# A nanobody against an XRE family transcriptional regulator

The surface this nanobody covers is mainly an acidic helix and the loop after it, near the C-terminus of an XRE family transcriptional regulator from Bacillota. Every structure and outcome here comes from computation, not measurement.

Target sequence: MILTEEIENSLKNEAEIDDLLKQIHDMDFSEYIHHLFEKYHLKEADIIRKSGLERTYAYKIIRGEKGKNAKDKIYRLALAMNLTQKETNHLLSLNNAGDLYPHNARDLILLNGLLKKQTVEEVNIELYNHDLEPLKD

Starting nanobody: QVQLVESGGGLVQAGGSLRLSCTASGRTSSILSMAWFRQAPGKEREFLATVRWKDGKTYYMDSVKGRFTISRDKGKNTVYLQMDSLKPEDTAVYYCTASANEPIPTFYWGQGTQVTVSS

This is the structural model for those sequences.
Amino acid sequence: MILTEEIENSLKNEAEIDDLLKQIHDMDFSEYIHHLFEKYHLKEADIIRKSGLERTYAYKIIRGEKGKNAKDKIYRLALAMNLTQKETNHLLSLNNAGDLYPHNARDLILLNGLLKKQTVEEVNIELYNHDLEPLKD
Amino acid sequence: QVQLVESGGGLVQAGGSLRLSCTASGRTSSILSMAWFRQAPGKEREFLATVRWKDGKTYYMDSVKGRFTISRDKGKNTVYLQMDSLKPEDTAVYYCTASANEPIPTFYWGQGTQVTVSS
């Protein structure tokens, strides 16, 4: 897998597009989230428990199934996995769920939650404190 | 910048009641909410209830709704947890927390108070 930064640097150095196309492996949502489980040595059962998502439903999301409120549910998983903003937004984009955007008030609270490594419950308290909708489950 | 001291824990028989108190000191003007969590032996810490400081609105987890009541006294910078119909599974260390706007919301934690419910 070639990282986005490596691709950008290669293009800046006038690498041939054909050579870059041969190196790209497009991970889908399921492949990428499982890569993150391996990268951080995470157990799916622990992450699902910390996310507060119903177990059967959480496994469906991890397999890449789309559903209602995917942004909030993917964020719950990302928070439980202690992911970075970049990793979280990558998961969101692979599900077409829309990135966390810091000029959106609710998304700013969610981004702060990732930065501070808050639990789902702590993030929900902060959302409540600002009259914003809690994380859907 | 915010210090929290819990009190009111102890031993109680099943079916009984306890009232926990938590007093905030320091830069209390920045407090947005106060909340109660608990941690039973060998279990992860769990959220119970929160009260929003400005208007007193409350939120409860289903596991304690109807049995526990969170309230606040702004004049004393104190949050309370009234625990009724206590069960042995309520045995835990109970922690008081505060969310304070400094200038990004920051969580502060008390040291906890033990509640033991005997069968």

Numbering is sequential along each chain, not by an antibody scheme. At the start, the binder's framework residues Phe37 and Phe47 rest on the target's Ile125, while CDR2 meets the target's Tyr128, Asn129 and Asp131. Each trial modifies the best design so far and is compared with it.

1. Is changing phenylalanine 107 to methionine predicted to help or hurt? It hurts. The binder's Phe107, in CDR3, lies against the target's Glu122, Ile125 and Glu126, whereas methionine keeps only Glu122. A flexible chain probably covers this helix less well than a flat ring, and new contacts elsewhere do not compensate. Phenylalanine stays.

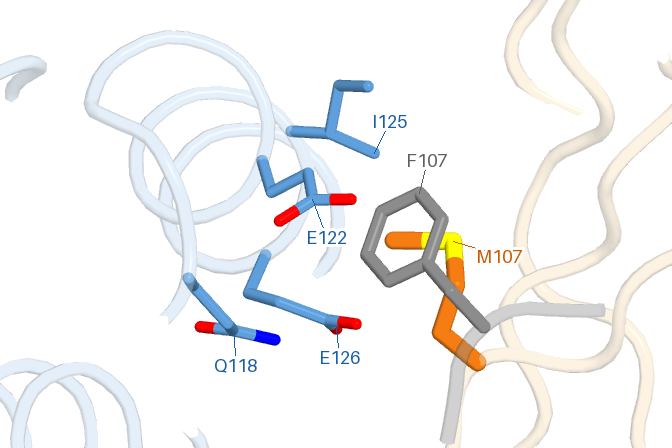
Phenylalanine 107 to methionine, with the old side chain gray, the new one orange and the target's Gln118, Glu122, Ile125 and Glu126 blue. Here and below, any dashes link polar atoms that lie close in one sampled model; the text goes by what most predictions agree on, which may be fewer bonds.

2. Does changing phenylalanine 107 to glycine gain or lose predicted affinity? It loses a great deal, and no reliable pose emerges. Glycine has no side chain to lay against the target's helix and may also loosen CDR3. The replacement is dropped.

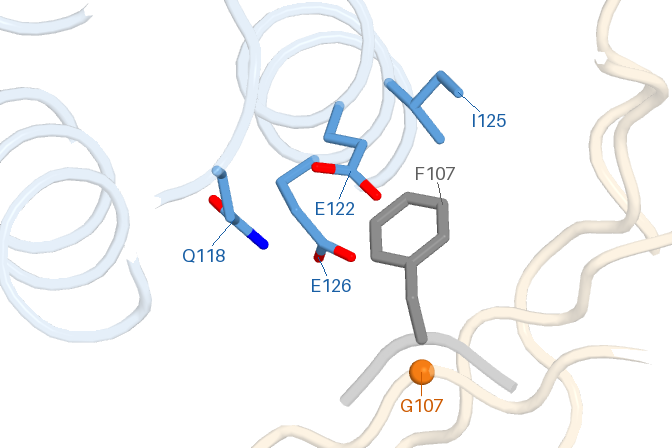
Phenylalanine 107 to glycine, beside the target's Gln118, Glu122, Ile125 and Glu126.

3. Does changing threonine 58 to lysine weaken or strengthen modelled binding? Neither; it holds about steady. The backbone of the binder's Thr58, in CDR2, hydrogen-bonds to the target's Tyr128, while lysine makes no lasting contact. That bond seems dispensable, but with nothing gained, threonine stays.

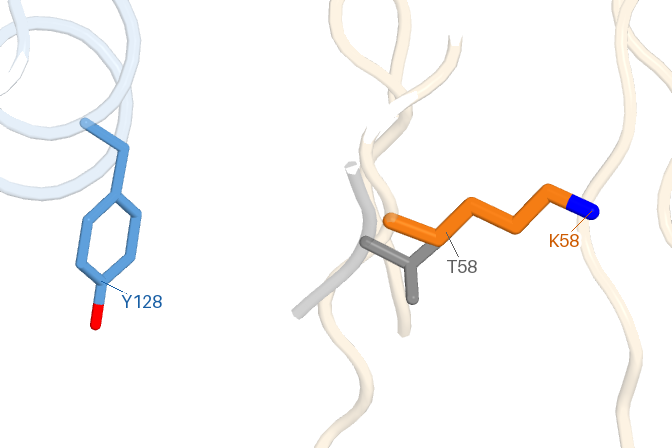
Threonine 58 to lysine, beside the target's Tyr128.

4. True or false: changing phenylalanine 107 to tyrosine is predicted to outperform the best design so far? False; it falls far short, without a dependable pose. Tyrosine adds only a hydroxyl to the ring that lies on the target's helix. There may be no room or bonding partner for it, so phenylalanine again stays.

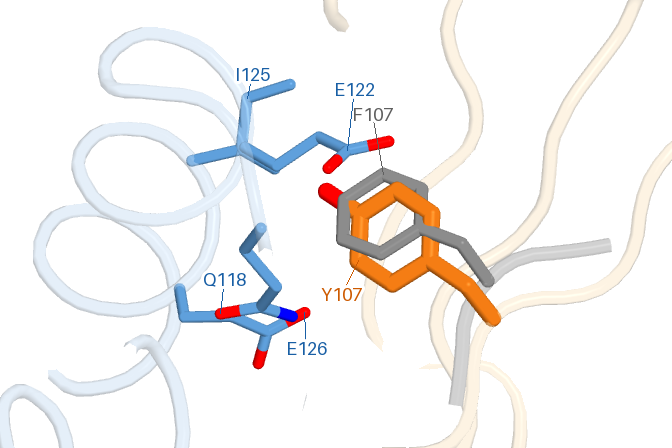
Phenylalanine 107 to tyrosine, beside the target's Gln118, Glu122, Ile125 and Glu126.

5. Does changing isoleucine 104 to leucine and threonine 106 to aspartate compromise predicted binding? No, it is a large improvement. In CDR3, Ile104 only grazes the target's Asn112 and Lys116, and Thr106 only grazes Lys116. Now Leu104 settles against Asn112, while negatively charged Asp106 lies along the positive Lys116 and forms a salt bridge. The binder's Phe107 also reaches the target's Gln118. Firmer contact at this edge plausibly explains the gain, though the replacements share the credit. Both are carried forward.

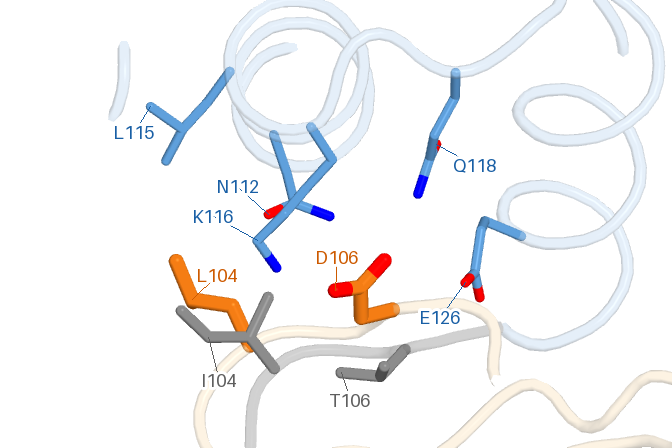
Isoleucine 104 to leucine and threonine 106 to aspartate, beside the target's Asn112, Leu115, Lys116, Gln118 and Glu126.

6. Is changing arginine 52 to isoleucine and phenylalanine 107 to leucine expected to help or hurt? It hurts badly, leaving the pose uncertain. The binder's Arg52, in CDR2, hydrogen-bonds to the backbone of the target's Tyr128, leans on Tyr128 and Asn129, and forms a salt bridge with Asp131. Isoleucine cannot supply those polar bonds, and leucine lacks the ring of the binder's Phe107. Either loss could be responsible, and neither replacement is kept.

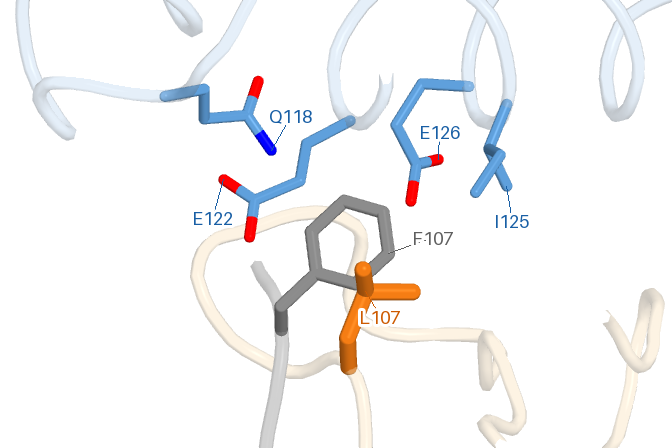
Phenylalanine 107 to leucine, beside the target's Gln118, Glu122, Ile125 and Glu126.

7. Does changing serine 33 to threonine and serine 99 to phenylalanine raise or lower predicted affinity? It lowers it sharply, and no convincing pose remains. The binder's Ser33, in CDR1, hydrogen-bonds to the target's Asn129, and its Ser99, in CDR3, to the target's Glu126. An extra methyl group or a bulky ring may crowd the helix, but their effects cannot be separated. Both are discarded.

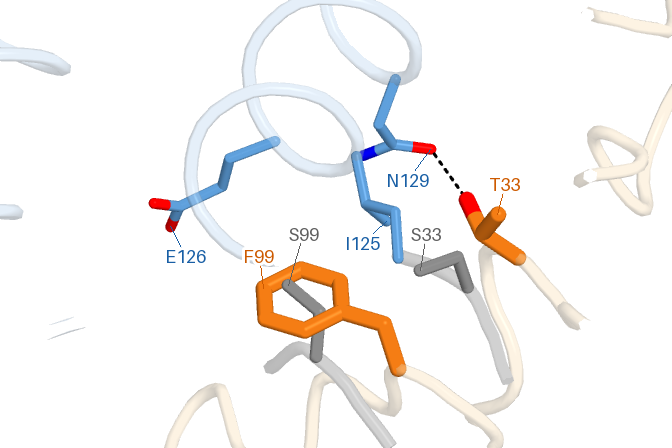
Serine 33 to threonine and serine 99 to phenylalanine, beside the target's Ile125, Glu126 and Asn129.

8. Does changing leucine 32 to glutamine and aspartate 106 to threonine weaken or strengthen computed binding? Neither; it is about the same. In CDR1, Leu32 rests on the target's Asn129, whereas Gln32 hydrogen-bonds to the target's Glu126. The binder's Thr106 trades aspartate's salt bridge with the target's Lys116 for a hydrogen bond. Both replacements may be neutral, or they may cancel out. The pair is not adopted.

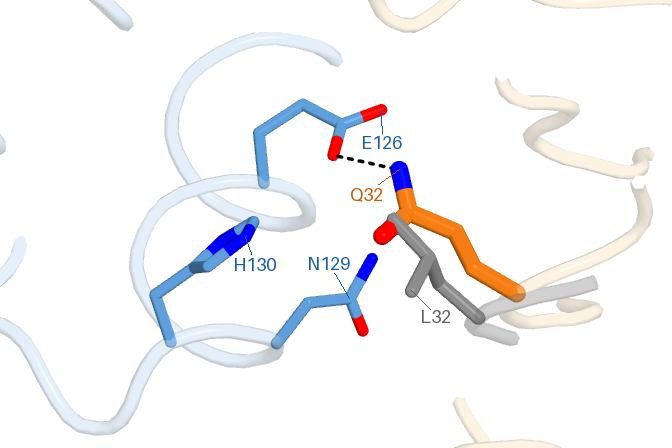
Leucine 32 to glutamine, beside the target's Glu126, Asn129 and His130.

9. True or false: changing leucine 104 to glycine is expected to beat the best design so far? False; it underperforms. Glycine loses leucine's contact with the target's Asn112, and the backbone of the binder's Pro105 loses hydrogen bonds to the target's Asn112 and Lys116. New hydrogen bonds from the binder's Asp106 do not make up for this. A side chain here probably helps hold CDR3 in shape, and leucine stays.

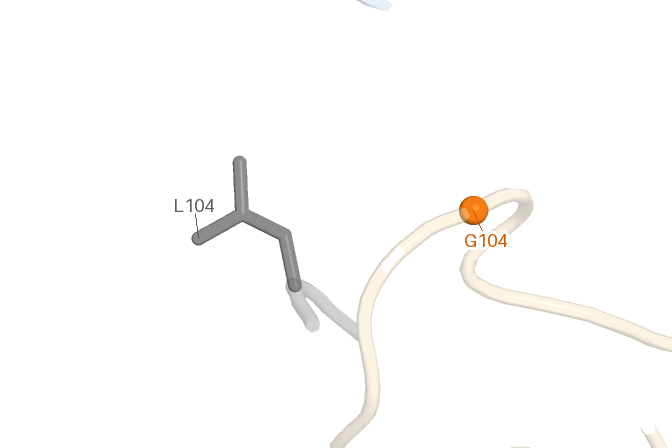
Leucine 104 to glycine, with the old binder laid onto the new pose and no target residue near enough to draw.

10. Does changing leucine 32 to glutamine and lysine 54 to serine compromise predicted binding? No, it improves it. The binder's Gln32 exchanges leucine's contact with the target's Asn129 for hydrogen bonds to Glu126 and His130. In CDR2, Ser54 gives up lysine's salt bridge to the target's Asp131, but the binder's Lys57 takes it over. The binder's Arg52 also gains a hydrogen bond to the backbone of the target's Asn129. This rearranged polar network may explain the gain, although neither replacement is tested alone. Both are carried forward.

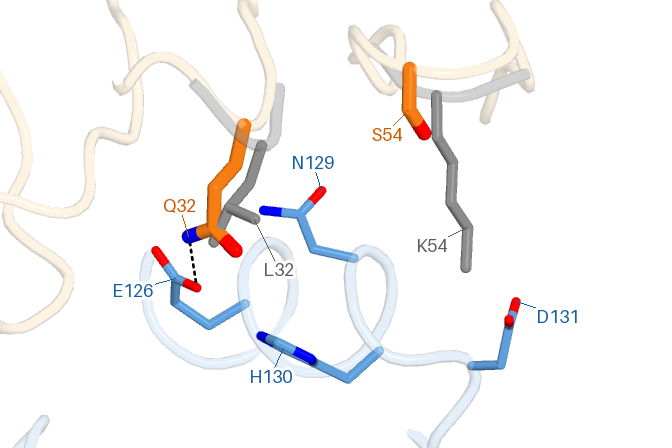
Leucine 32 to glutamine and lysine 54 to serine, beside the target's Glu126, Asn129, His130 and Asp131.

11. Is changing arginine 52 to leucine and phenylalanine 107 to tyrosine predicted to help or hurt? It hurts greatly, with no trustworthy pose. Leucine cannot reproduce arginine's bonds to the target's Tyr128, Asn129 and Asp131. However, tyrosine alone does similar damage in trial 4, so the cost of losing arginine is unclear. Neither replacement is kept.

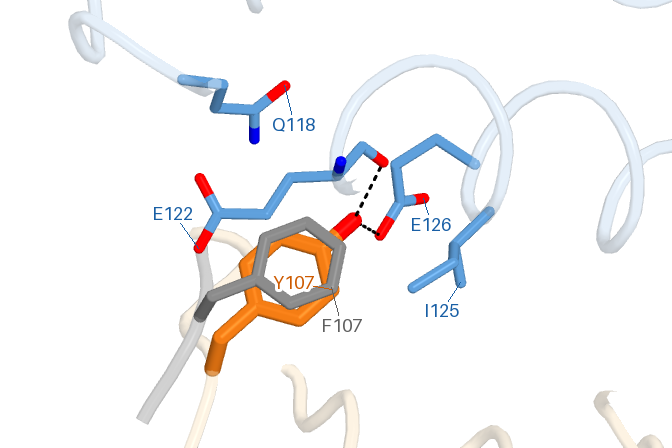
Phenylalanine 107 to tyrosine, beside the target's Gln118, Glu122, Ile125 and Glu126.

12. Does changing leucine 104 to proline and phenylalanine 107 to glycine gain or lose modelled affinity? It loses heavily, and the pose is unresolved. The binder's Leu104 by now only brushes the target's Asn112, Leu115 and Lys116, while its Phe107 covers Gln118, Glu122, Ile125 and Glu126. Removing the ring could account for the result, as in trial 2, so little is learned about proline. Both are dropped.

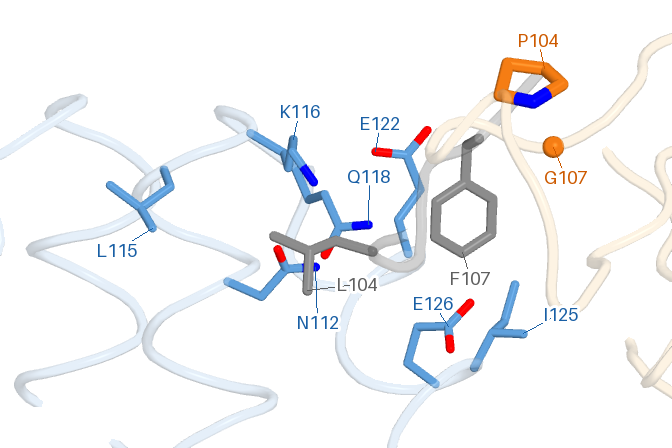
Leucine 104 to proline and phenylalanine 107 to glycine, beside the target's Asn112, Leu115, Lys116, Gln118, Glu122, Ile125 and Glu126.

13. Does changing glutamine 32 to serine and arginine 52 to histidine weaken or strengthen predicted binding? It weakens it greatly. Serine loses glutamine's hydrogen bonds to the target's Glu126 and His130. Histidine still touches the target's Asn129 but loses arginine's backbone bonds and its salt bridge to Asp131. Both side chains are probably too short, and histidine is usually uncharged. The pair is rejected.

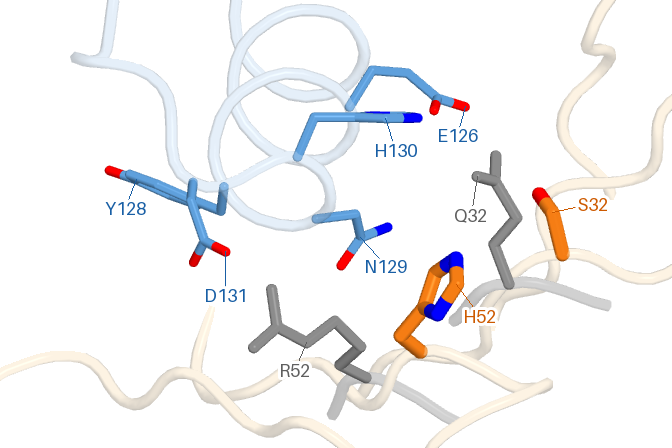
Glutamine 32 to serine and arginine 52 to histidine, beside the target's Glu126, Tyr128, Asn129, His130 and Asp131.

14. True or false: changing serine 99 to leucine is predicted to outperform the best design so far? True. Serine's hydrogen bond to the target's Glu126 gives way to leucine nestling against Glu126 and Asn129. The gain comes even though the binder's Gln32 and Pro105 lose contacts with that glutamate. Leucine probably fills space that serine leaves open, while the larger phenylalanine of trial 7 may overfill it. Leucine is carried forward.

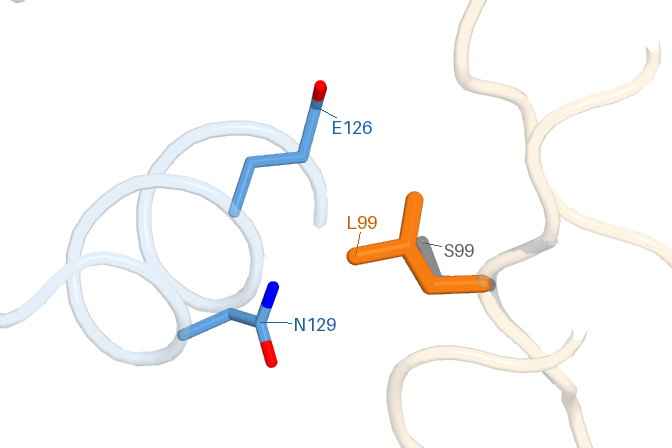
Serine 99 to leucine, beside the target's Glu126 and Asn129.

15. Does changing aspartate 106 to asparagine compromise predicted binding? Yes, severely. The binder's Asp106 now lies against the target's Lys116 without a salt bridge, and asparagine makes no stable contact. The binder's Pro105 also shifts a backbone hydrogen bond from the target's Asn112 to Lys116. Lost charge attraction may contribute, but uncharged threonine is tolerated in trial 8, so the size of the drop is not fully explained. Aspartate stays.

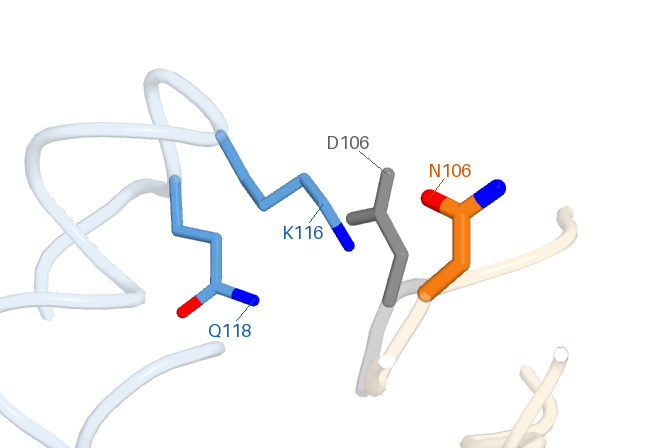
Aspartate 106 to asparagine, beside the target's Lys116 and Gln118.

The best design overall comes from trial 14 and carries Gln32, Ser54, Leu99, Leu104 and Asp106. Its interface is modelled with confidence, and its predicted binding is far better than that of the starting nanobody.

Final nanobody: QVQLVESGGGLVQAGGSLRLSCTASGRTSSIQSMAWFRQAPGKEREFLATVRWSDGKTYYMDSVKGRFTISRDKGKNTVYLQMDSLKPEDTAVYYCTALANEPLPDFYWGQGTQVTVSS

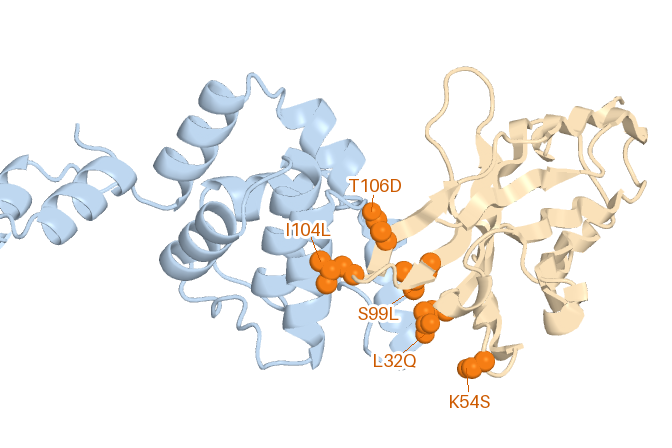
The whole final complex, with the target pale blue, the binder pale orange and side chains that differ from the start as orange spheres.

Against this target, the predictions favor nonpolar side chains along the helix: phenylalanine at binder position 107, covering the target's Gln118, Glu122, Ile125 and Glu126, and leucine at 99, against Glu126 and Asn129. The binder's Phe37 and Phe47 add contact with the target's Glu121 and Ile125, though neither is varied.

At the edges, they favor leucine at binder position 104 and aspartate at 106 near the target's Lys116, and the binder's positive Arg52 and Lys57 facing the target's Asp131. Arginine's importance is inferred, since it is never replaced alone, and the binder's Gln32 and Ser54 are supported only as a pair.

The predictions argue against methionine, glycine or tyrosine at binder position 107, glycine at 104 and asparagine at 106, and against combining threonine at 33 with phenylalanine at 99.